# Antibody mutants against the FtsQ POTRA domain

The target is the POTRA domain of the cell division protein FtsQ from Alcanivorax borkumensis. The site lies mostly on its helices, extending to nearby loops and a strand. The binder is an antibody Fv. Every structure and binding effect here is computed, not measured.

Target: YPIRKVGVDGVTDVRRQQQIETALAALVREENYFSVPLEEIYQQSQGLSWVEEVSVRRQWPDTVVLTVEER

Starting antibody: VH: EVQLQQSGGELAKPGASVKMSCKSSGYTSAFEFMHWAKQAAGAGLEWIGYILPSFGKTAYNAAFKGKATLAADKSSSTAYMAAAALTSEDSAVYYCARDDPEDSIYWGQGTTLTVSS VL: DVLMTQAPLTLPVSLGDQASISCRSSQALVTGFGTDALEWYLQKPGQSPALLIYKASNRYSGVPDRFSGSGSGTDFTLKISRVEAEDLGVYYCFQLRYESFTFGGGTKLEIK

Structure prediction before any mutation:
């Protein structure tokens, strides 16, 4: 069950959104449902200075979504 | 302000290897990319690849697989590019570029590699 | 690989002229979010490249209003409304939709 799509929600700055989308795509490439490093993605996203809250989840069947609440 | 400082120019013989560095002066972000690009004299830019230092994830332009190896040391905020089996076709200026969602995009000043017989 | 073709290769202008540079990709660059993963860079003589435009049409911070990007899919254009001496150099388009990421061949903007 390879991951085929990534999503980034809640990021208003267009350049930040592009950069994070590109990073997520890189991180899920060659990963499957069970090998995607969701916890590490969550922890690293919480470290961004402009982020208030984050969630990282899979959406069946093949999508990883990062949702951001900005400060 | 983030600045990128690349290592000094290199003179190498055919068949040798080289390792060049790119040091960031600012903090390291989780989703930072360090990109590398090549520009031979009088030529355009070629993308070599990237590394995500926080994750150790790399990707390469197919033309540079087997030629270039990218690495990073997060503790020293330094990225590295190694090139092996050098030929005169590897003579170029090599740039690193940092792209970071906490910050702007920054390019290093370039490292000149000259491969001569 | 995605082939990026720029035209013209050399663009001679007088100061104050409008300049227009085209970039064509061999594959559509639109992402799943409906935006195009295309950037424009300027490399001034003796300098490192600098980002001008991202997502095809967004000016990077500090880039003057005389620069504008347009286009979608496979056809993109960079326009400079009134060329100034500081705008001279080589312009590159860059796609980051598909790995391997690729630069266009460059367009040299120079004085007639």
């Amino acid at each position: 069950y390879p991951i085929r799509k990534v999503g980034v929600d809640g990021v208003t700055d267009v350049r930040r959104q592009q950069q994070i989308e590109t990073a997520l795509a890189a991180l899920v490439r060659e990963e499957n449902y069970f090998s995607v490093p969701l916890e590490e993605i969550y922890q690293q996203s919480q470290g961004l200075s402009w982020v208030e809250e984050v969630s990282v989840r899979r959406q069946w069947p093949d999508t990883v979504v990062l949702t951001v609440e900005e400060r | 302000e983030v600045q990128l400082q690349q290592s000094g120019g290199e003179l190498a013989k055919p068949g040798a290897s080289v390792k060049m560095s790119c040091k960031s002066s600012g903090y390291t972000s989780a989703f930072e990319f360090m990109h590398w690009a090549k520009q031979a004299a009088g030529a355009g830019l070629e993308w070599i690849g990237y590394i995500l230092p926080s994750f150790g994830k790399t990707a390469y332009n197919a033309a540079f697989k087997g030629k270039a190896t990218l690495a990073a040391d997060k503790s020293s905020s330094t990225a590295y590019m190694a090139a092996a089996a050098l030929t005169s076709e590897d003579s170029a200026v090599y740039y690193c570029a940092r792209d970071d969602p906490e910050d702007s995009i920054y390019w290093g000043q370039g490292t000149t590699l000259t491969v001569s017989s | 690989d995605v082939l990026m073709t720029q035209a013209p290769l050399t663009l001679p202008v007088s100061l104050g002229d409008q300049a227009s540079i085209s970039c064509r990709s061999s594959q559509a660059l639109v992402t799943g979010f409906g935006t195009d993963a295309l950037e424009w860079y300027l490399q001034k003589p003796g300098q490192s490249p600098a980002l001008l435009i991202y997502k095809a049409s967004n000016r990077y911070s500090g880039v003057p209003d005389r620069f504008s990007g347009s286009g979608s899919g496979t056809d993109f254009t960079l326009k400079i409304s009134r060329v100034e001496a500081e705008d001279l150099g080589v312009y590159y388009c860059f796609q980051l939709r598909y790995e391997s990421f690729t630069f266009g061949g460059g367009t040299k903007l120079e004085i007639k």

H: and L: mark heavy- and light-chain residues, numbered sequentially along each chain; unprefixed residues are the target's. Each mutant is made from, and compared with, the template, the best design so far.

## The central helix and its flanks

Q: What does H:Leu52→Asp/H:Thr58→Ser/L:Lys55→Asn do? H:Leu52 rests on Leu27, H:Thr58 grazes Arg29, and L:Lys55 contacts Gln18 and hydrogen-bonds to Val14's backbone.

A: It brings a large predicted loss, with no reliable pose. A charge against hydrophobic Leu27 may be costly, but the mutations are not tested separately.

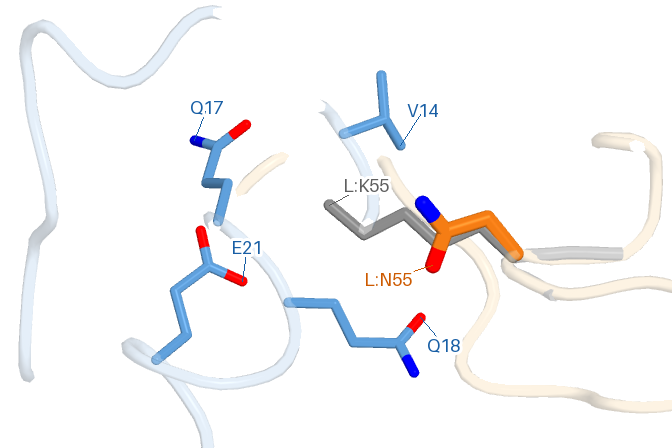
L:Lys55→Asn overlaid on the template's pose near Val14 and Gln18, with the old side chain gray, the new one orange and target residues blue. Throughout, dashed lines are the polar contacts of just the one model drawn; the description keeps to bonds found in a majority of the models.

Q: What about H:Phe33→Ser/H:Leu52→Phe/L:Tyr54→His? The original residues cover, respectively, Gln19, Thr22 and Ala23; Leu27; and Val14 and Arg15.

A: The mutant is far less likely to bind, by the model, and finds no convincing placement. Serine gives up aromatic packing, phenylalanine may crowd Leu27, and histidine is smaller than tyrosine; any could contribute.

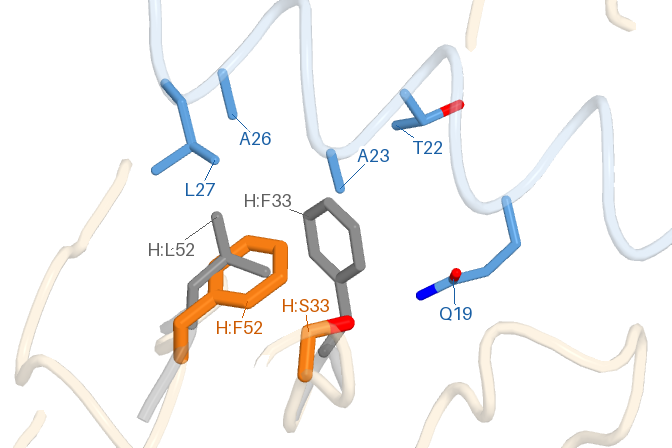
H:Leu52→Phe and H:Phe33→Ser overlaid on the template's pose near Thr22, Ala23 and Leu27.

Q: How does H:Leu52→Met/H:Asp100→Thr fare? The leucine lies against Leu27, and the aspartate brushes Gln19.

A: Computed binding goes up, and this becomes the template. H:Met52 reaches Ala23 as well as Leu27, while H:Thr100's backbone hydrogen-bonds to Gln19. Flexible methionine may fit this nonpolar patch better, though removing a charge could also matter.

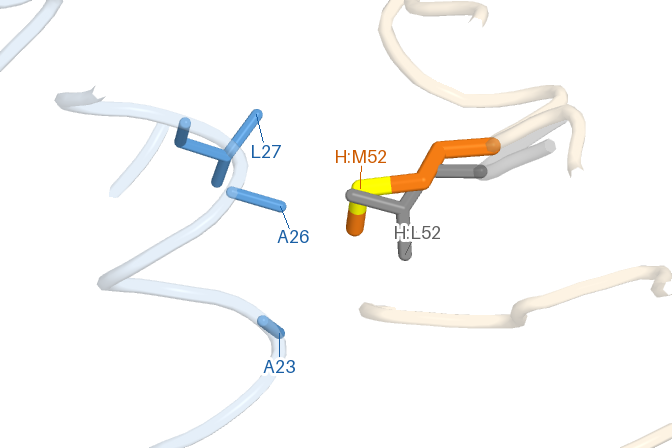
H:Leu52→Met beside Ala23, Ala26 and Leu27.

## The edges of the site

Q: What follows from H:Glu102→Trp/L:Glu39→Gln? H:Glu102 touches Leu48 and hydrogen-bonds to Ser49, and L:Glu39 hydrogen-bonds to Gln18.

A: The modelled interaction gets much weaker, leaving no trustworthy pose. Tryptophan may be too bulky for this loop, and losing acidic groups near Arg15 and Arg16 may also hurt.

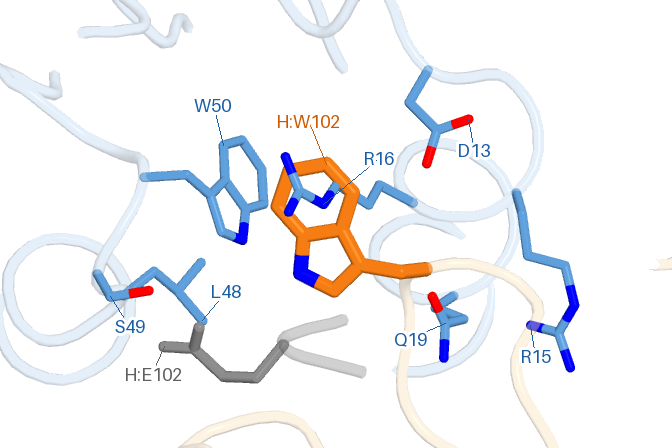
H:Glu102→Trp overlaid on the template's pose near Arg16, Leu48, Ser49 and Trp50.

Q: What is the effect of H:Ala30→Trp, where alanine sits against Gln44 and Leu48?

A: This single mutation causes a large predicted loss. Tryptophan touches the same residues, while L:Lys55 loses its salt bridge to Glu21 and L:Glu39 gains one to Arg15. These distant changes suggest that the large ring shifts the antibody's seating.

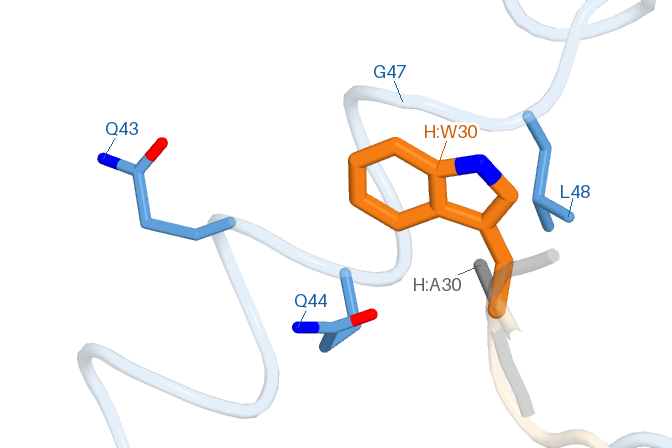
H:Ala30→Trp beside Gln44 and Leu48.

Q: How does L:Phe33→Val/L:Tyr60→His compare? The phenylalanine lies on Val6, Gly7 and Glu21, and the tyrosine skims Arg15.

A: Computed binding stays about level, and the template stands. Valine only grazes Val6 and Glu21, and histidine still skims Arg15. The ring's packing seems to add little in this template.

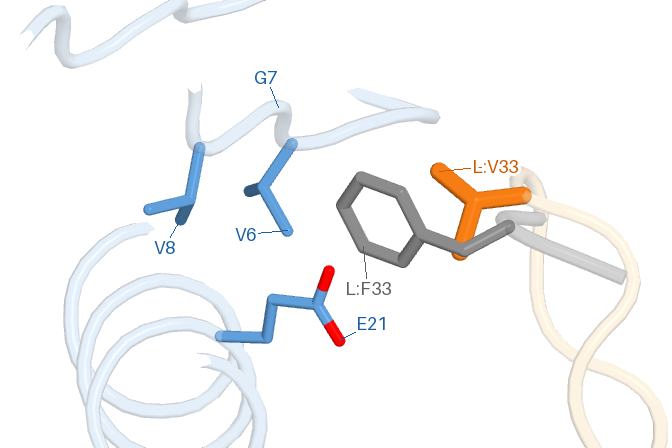
L:Phe33→Val near Val6, Gly7 and Glu21.

Q: What happens with H:Ser54→Lys, at a serine that hydrogen-bonds to Gln44?

A: The model sees little difference, so serine stays. Lysine leans on Gln44 instead, suggesting that the hydrogen bond is replaceable.

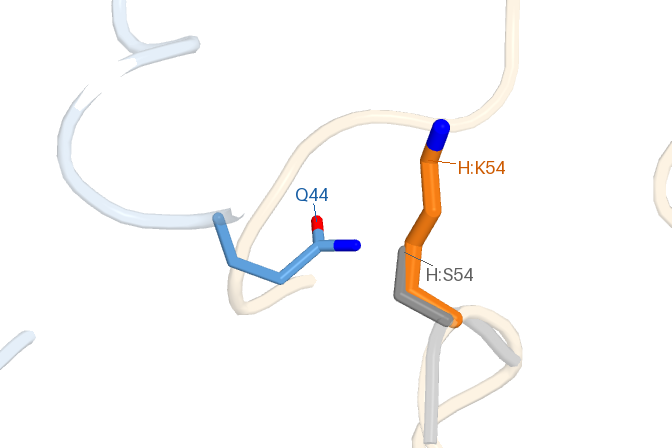
H:Ser54→Lys beside Gln44.

## The light-chain loops and neighboring heavy-chain contacts

Q: What comes of L:Arg97→Ser, given that the arginine has no lasting target contact?

A: A predicted gain makes this the new template. Serine only brushes Arg29, but L:Gly32 forms a backbone-to-backbone hydrogen bond with Val6, L:Phe33 shifts from Gly7 and Glu21 toward Ile3, and H:Lys57 pairs with Glu30. Removing a long, positive side chain near Arg29 may let the loops settle closer.

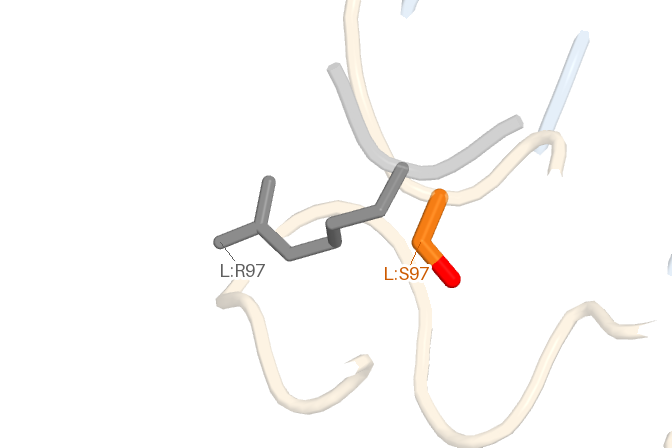
L:Arg97→Ser, with no target residue close enough to draw.

Q: Where does H:Phe31→Trp/L:Phe33→Gln lead? H:Phe31 nestles among Ala23, Leu27, Gln44, Ser45 and Leu48, while L:Phe33 spans Ile3 through Val6, Ala25 and Arg29.

A: Computed binding goes down sharply. Tryptophan adds Ile20, Leu24, Ile41 and a hydrogen bond to Gln44's backbone, but glutamine touches only Gly7, and the L:Gly32 bond to Val6 disappears. Lost light-chain packing or crowding between the helices could each outweigh the extra contacts.

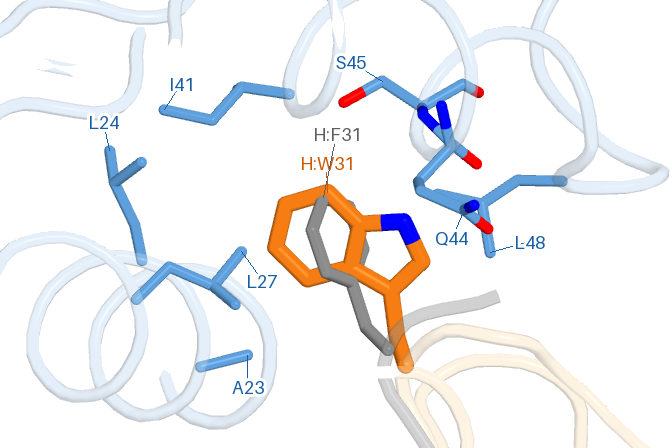
H:Phe31→Trp among Ala23, Leu24, Leu27, Ile41 and Leu48.

Q: What does L:Ala37→Val/L:Leu96→Thr change? Both original residues lightly touch Gln18, and the leucine also grazes Thr22.

A: The prediction hardly moves, and neither mutation is kept here. Valine presses against Gln18 and threonine brushes Thr22, while the L:Lys55 salt bridge to Glu21 is lost. These small changes may cancel.

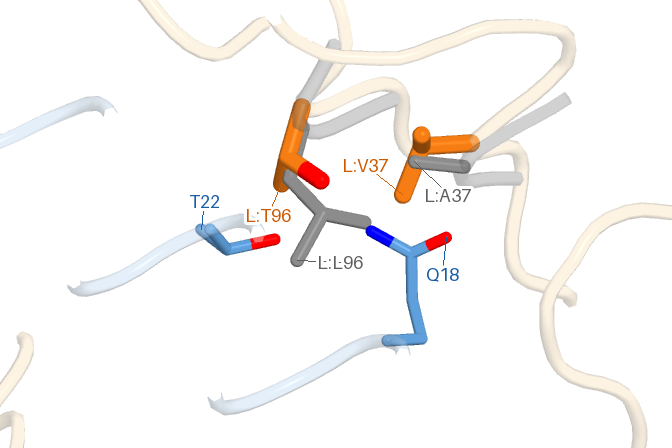
L:Ala37→Val and L:Leu96→Thr near Gln18 and Thr22.

Q: And L:Phe33→Ile/L:Phe101→Arg? The first ring covers Ile3 through Val6, Ala25 and Arg29; the second just reaches Thr22.

A: The mutant scores about level with the template, which is retained. Isoleucine keeps Val6 and Ala25, and arginine stays marginal at Thr22. L:Glu99 gains a salt bridge to Arg29 as those to Glu21 and Glu30 break, perhaps balancing the exchange.

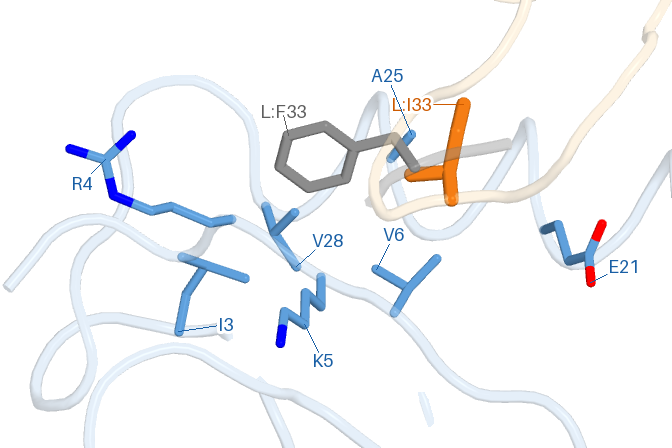
L:Phe33→Ile near Val6 and Ala25.

Q: What results from L:Ser100→Pro, where serine makes no steady contact?

A: The modelled interaction is essentially unchanged, so the template remains. Proline also stays clear of the target. Neighboring L:Glu99 pairs with Arg29 and leaves like-charged Glu30, without evident benefit.

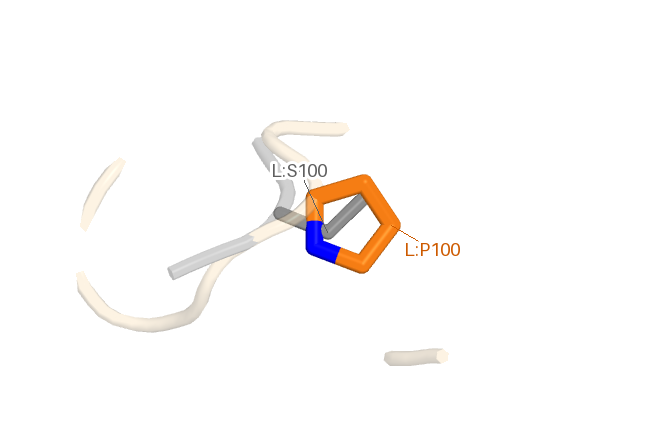
L:Ser100→Pro, with no target residue near enough to show.

Q: How about H:Thr100→Asp/L:Leu96→Thr/L:Ser97→Arg? H:Thr100's backbone bonds to Gln19, L:Leu96 skims Gln18 and Thr22, and L:Ser97 skims Arg29.

A: It scores below the template in the model. Aspartate keeps the backbone bond, and neither new light-chain residue holds a contact. The Val6, Ile3 and Glu30 interactions that arrived with L:Ser97 vanish, making the restored arginine a plausible cause, though not an isolated one.

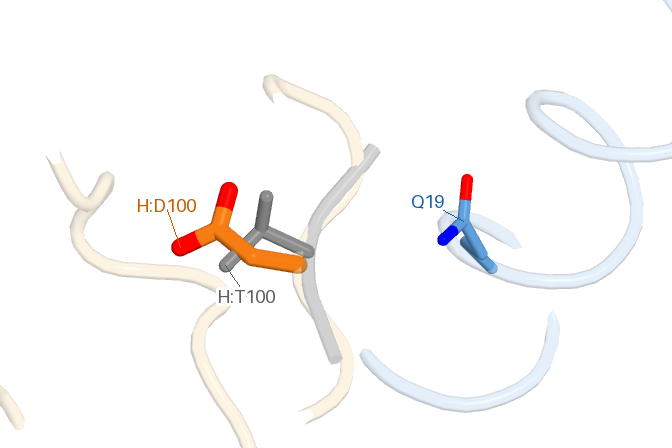
H:Thr100→Asp beside Gln19.

## Around Gln18 and Thr22

Q: What does H:Ser104→Gly/L:Ala37→Val/L:Ser100→Pro do? Neither serine holds a target contact, and the alanine grazes Gln18.

A: The mutant is more likely to bind, by the model, and becomes the template. Valine rests on Gln18, while glycine and proline make no steady contact. H:Phe31 gains Ile20, Leu66 and a backbone bond to Gln19, though H:Thr100 loses its own. The valine and proline each appeared in neutral mutants, so glycine or the combination may be reshaping the loops.

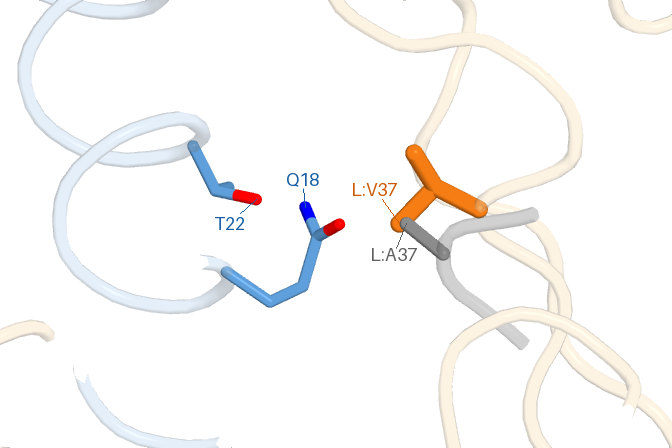
L:Ala37→Val near Gln18 and Thr22.

Q: How does H:Phe33→Tyr/L:Glu39→Gly turn out? The phenylalanine covers Thr22, Ala23 and Ala26, and the glutamate brushes Arg15.

A: The result is a predicted loss. Tyrosine keeps the packing and hydrogen-bonds to Thr22's backbone, but glycine has no steady contact, and L:Val37 leaves Gln18. The added hydroxyl may displace the helix, or the glutamate may support the light-chain fit.

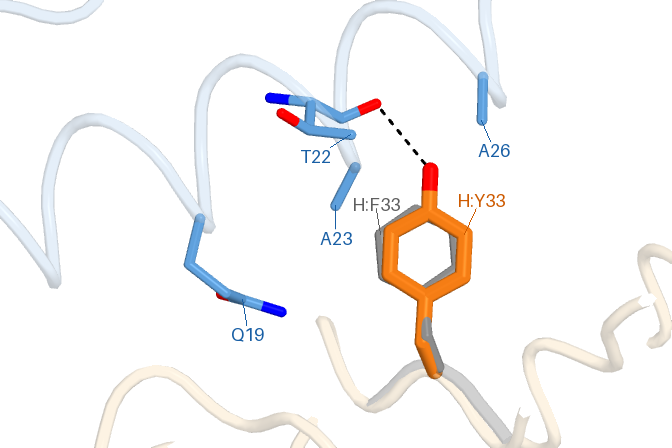
H:Phe33→Tyr beside Thr22, Ala23 and Ala26.

Q: What is the outcome of L:Phe33→Val/L:Val37→Ile? L:Phe33 lies across Ile3 through Val6, Ala25 and Arg29, and L:Val37 meets Gln18.

A: The modelled interaction gets weaker. L:Val33 keeps only Val6 and Ala25, isoleucine still meets Gln18, and hydrogen bonds from L:Tyr54 to Arg15 and L:Ser97 to Arg29 disappear. Valine at L:33 was tolerated earlier, so either the ring matters more in this template or isoleucine fits poorly.

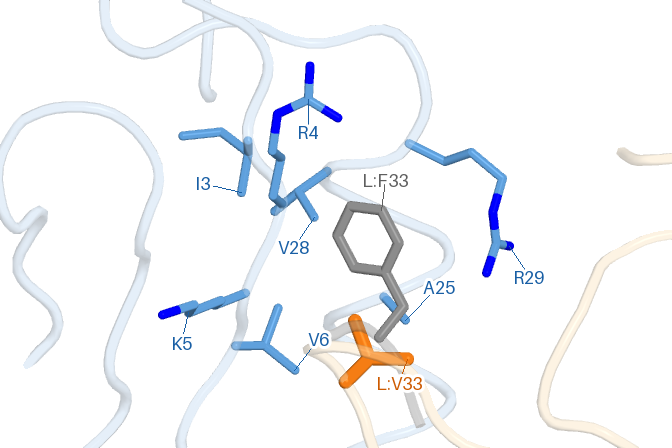
L:Phe33→Val near Ile3, Val6, Ala25 and Arg29.

## The complete interface

The best design carries H:Leu52→Met/H:Asp100→Thr/H:Ser104→Gly/L:Ala37→Val/L:Arg97→Ser/L:Ser100→Pro. In the model it scores far above the starting antibody, with a confident interface.

Final antibody: VH: EVQLQQSGGELAKPGASVKMSCKSSGYTSAFEFMHWAKQAAGAGLEWIGYIMPSFGKTAYNAAFKGKATLAADKSSSTAYMAAAALTSEDSAVYYCARDTPEDGIYWGQGTTLTVSS VL: DVLMTQAPLTLPVSLGDQASISCRSSQALVTGFGTDVLEWYLQKPGQSPALLIYKASNRYSGVPDRFSGSGSGTDFTLKISRVEAEDLGVYYCFQLSYEPFTFGGGTKLEIK

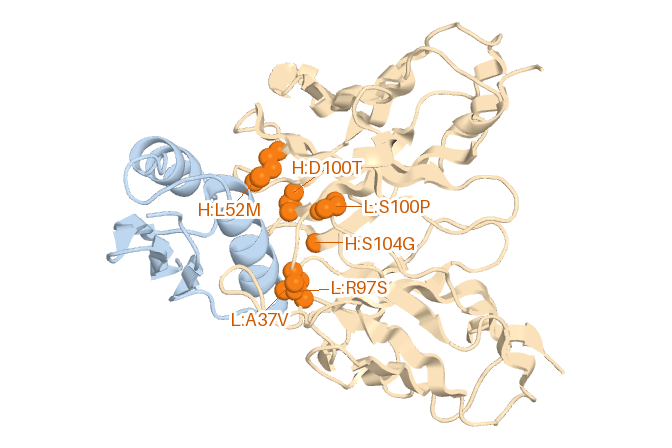
The final complex, with the target pale blue, the binder pale orange and mutated side chains as orange spheres.

The predictions favor a hydrophobic center: H:Phe31 among Ile20, Ala23, Leu48 and Leu66, H:Phe33 over Thr22 and Ala26, H:Met52 on Ala23 and Leu27, and H:Phe55 against Leu27 and Ile41. Polar partners surround it, with H:Asp99 at Arg15, L:Glu99 at Arg29 and H:Glu102 at Trp50, beside H:Pro101. On the light-chain side, L:Tyr54 covers Val14 and Arg15, L:Val37 meets Gln18, L:Gly32 bonds to Val6's backbone, and L:Phe33 supplies nonpolar packing that isoleucine can partly replace.

The clearest single-position lessons are to avoid tryptophan at H:30 and to prefer small, neutral serine over arginine at L:97. Combined mutants suggest, less firmly, avoiding charge or an aromatic ring at H:52, changes to H:Phe31 or H:Phe33, and loss of H:Glu102 or L:Glu39. Overall, the predictions favor side chains that let both chains sit well together over those that merely add local contacts.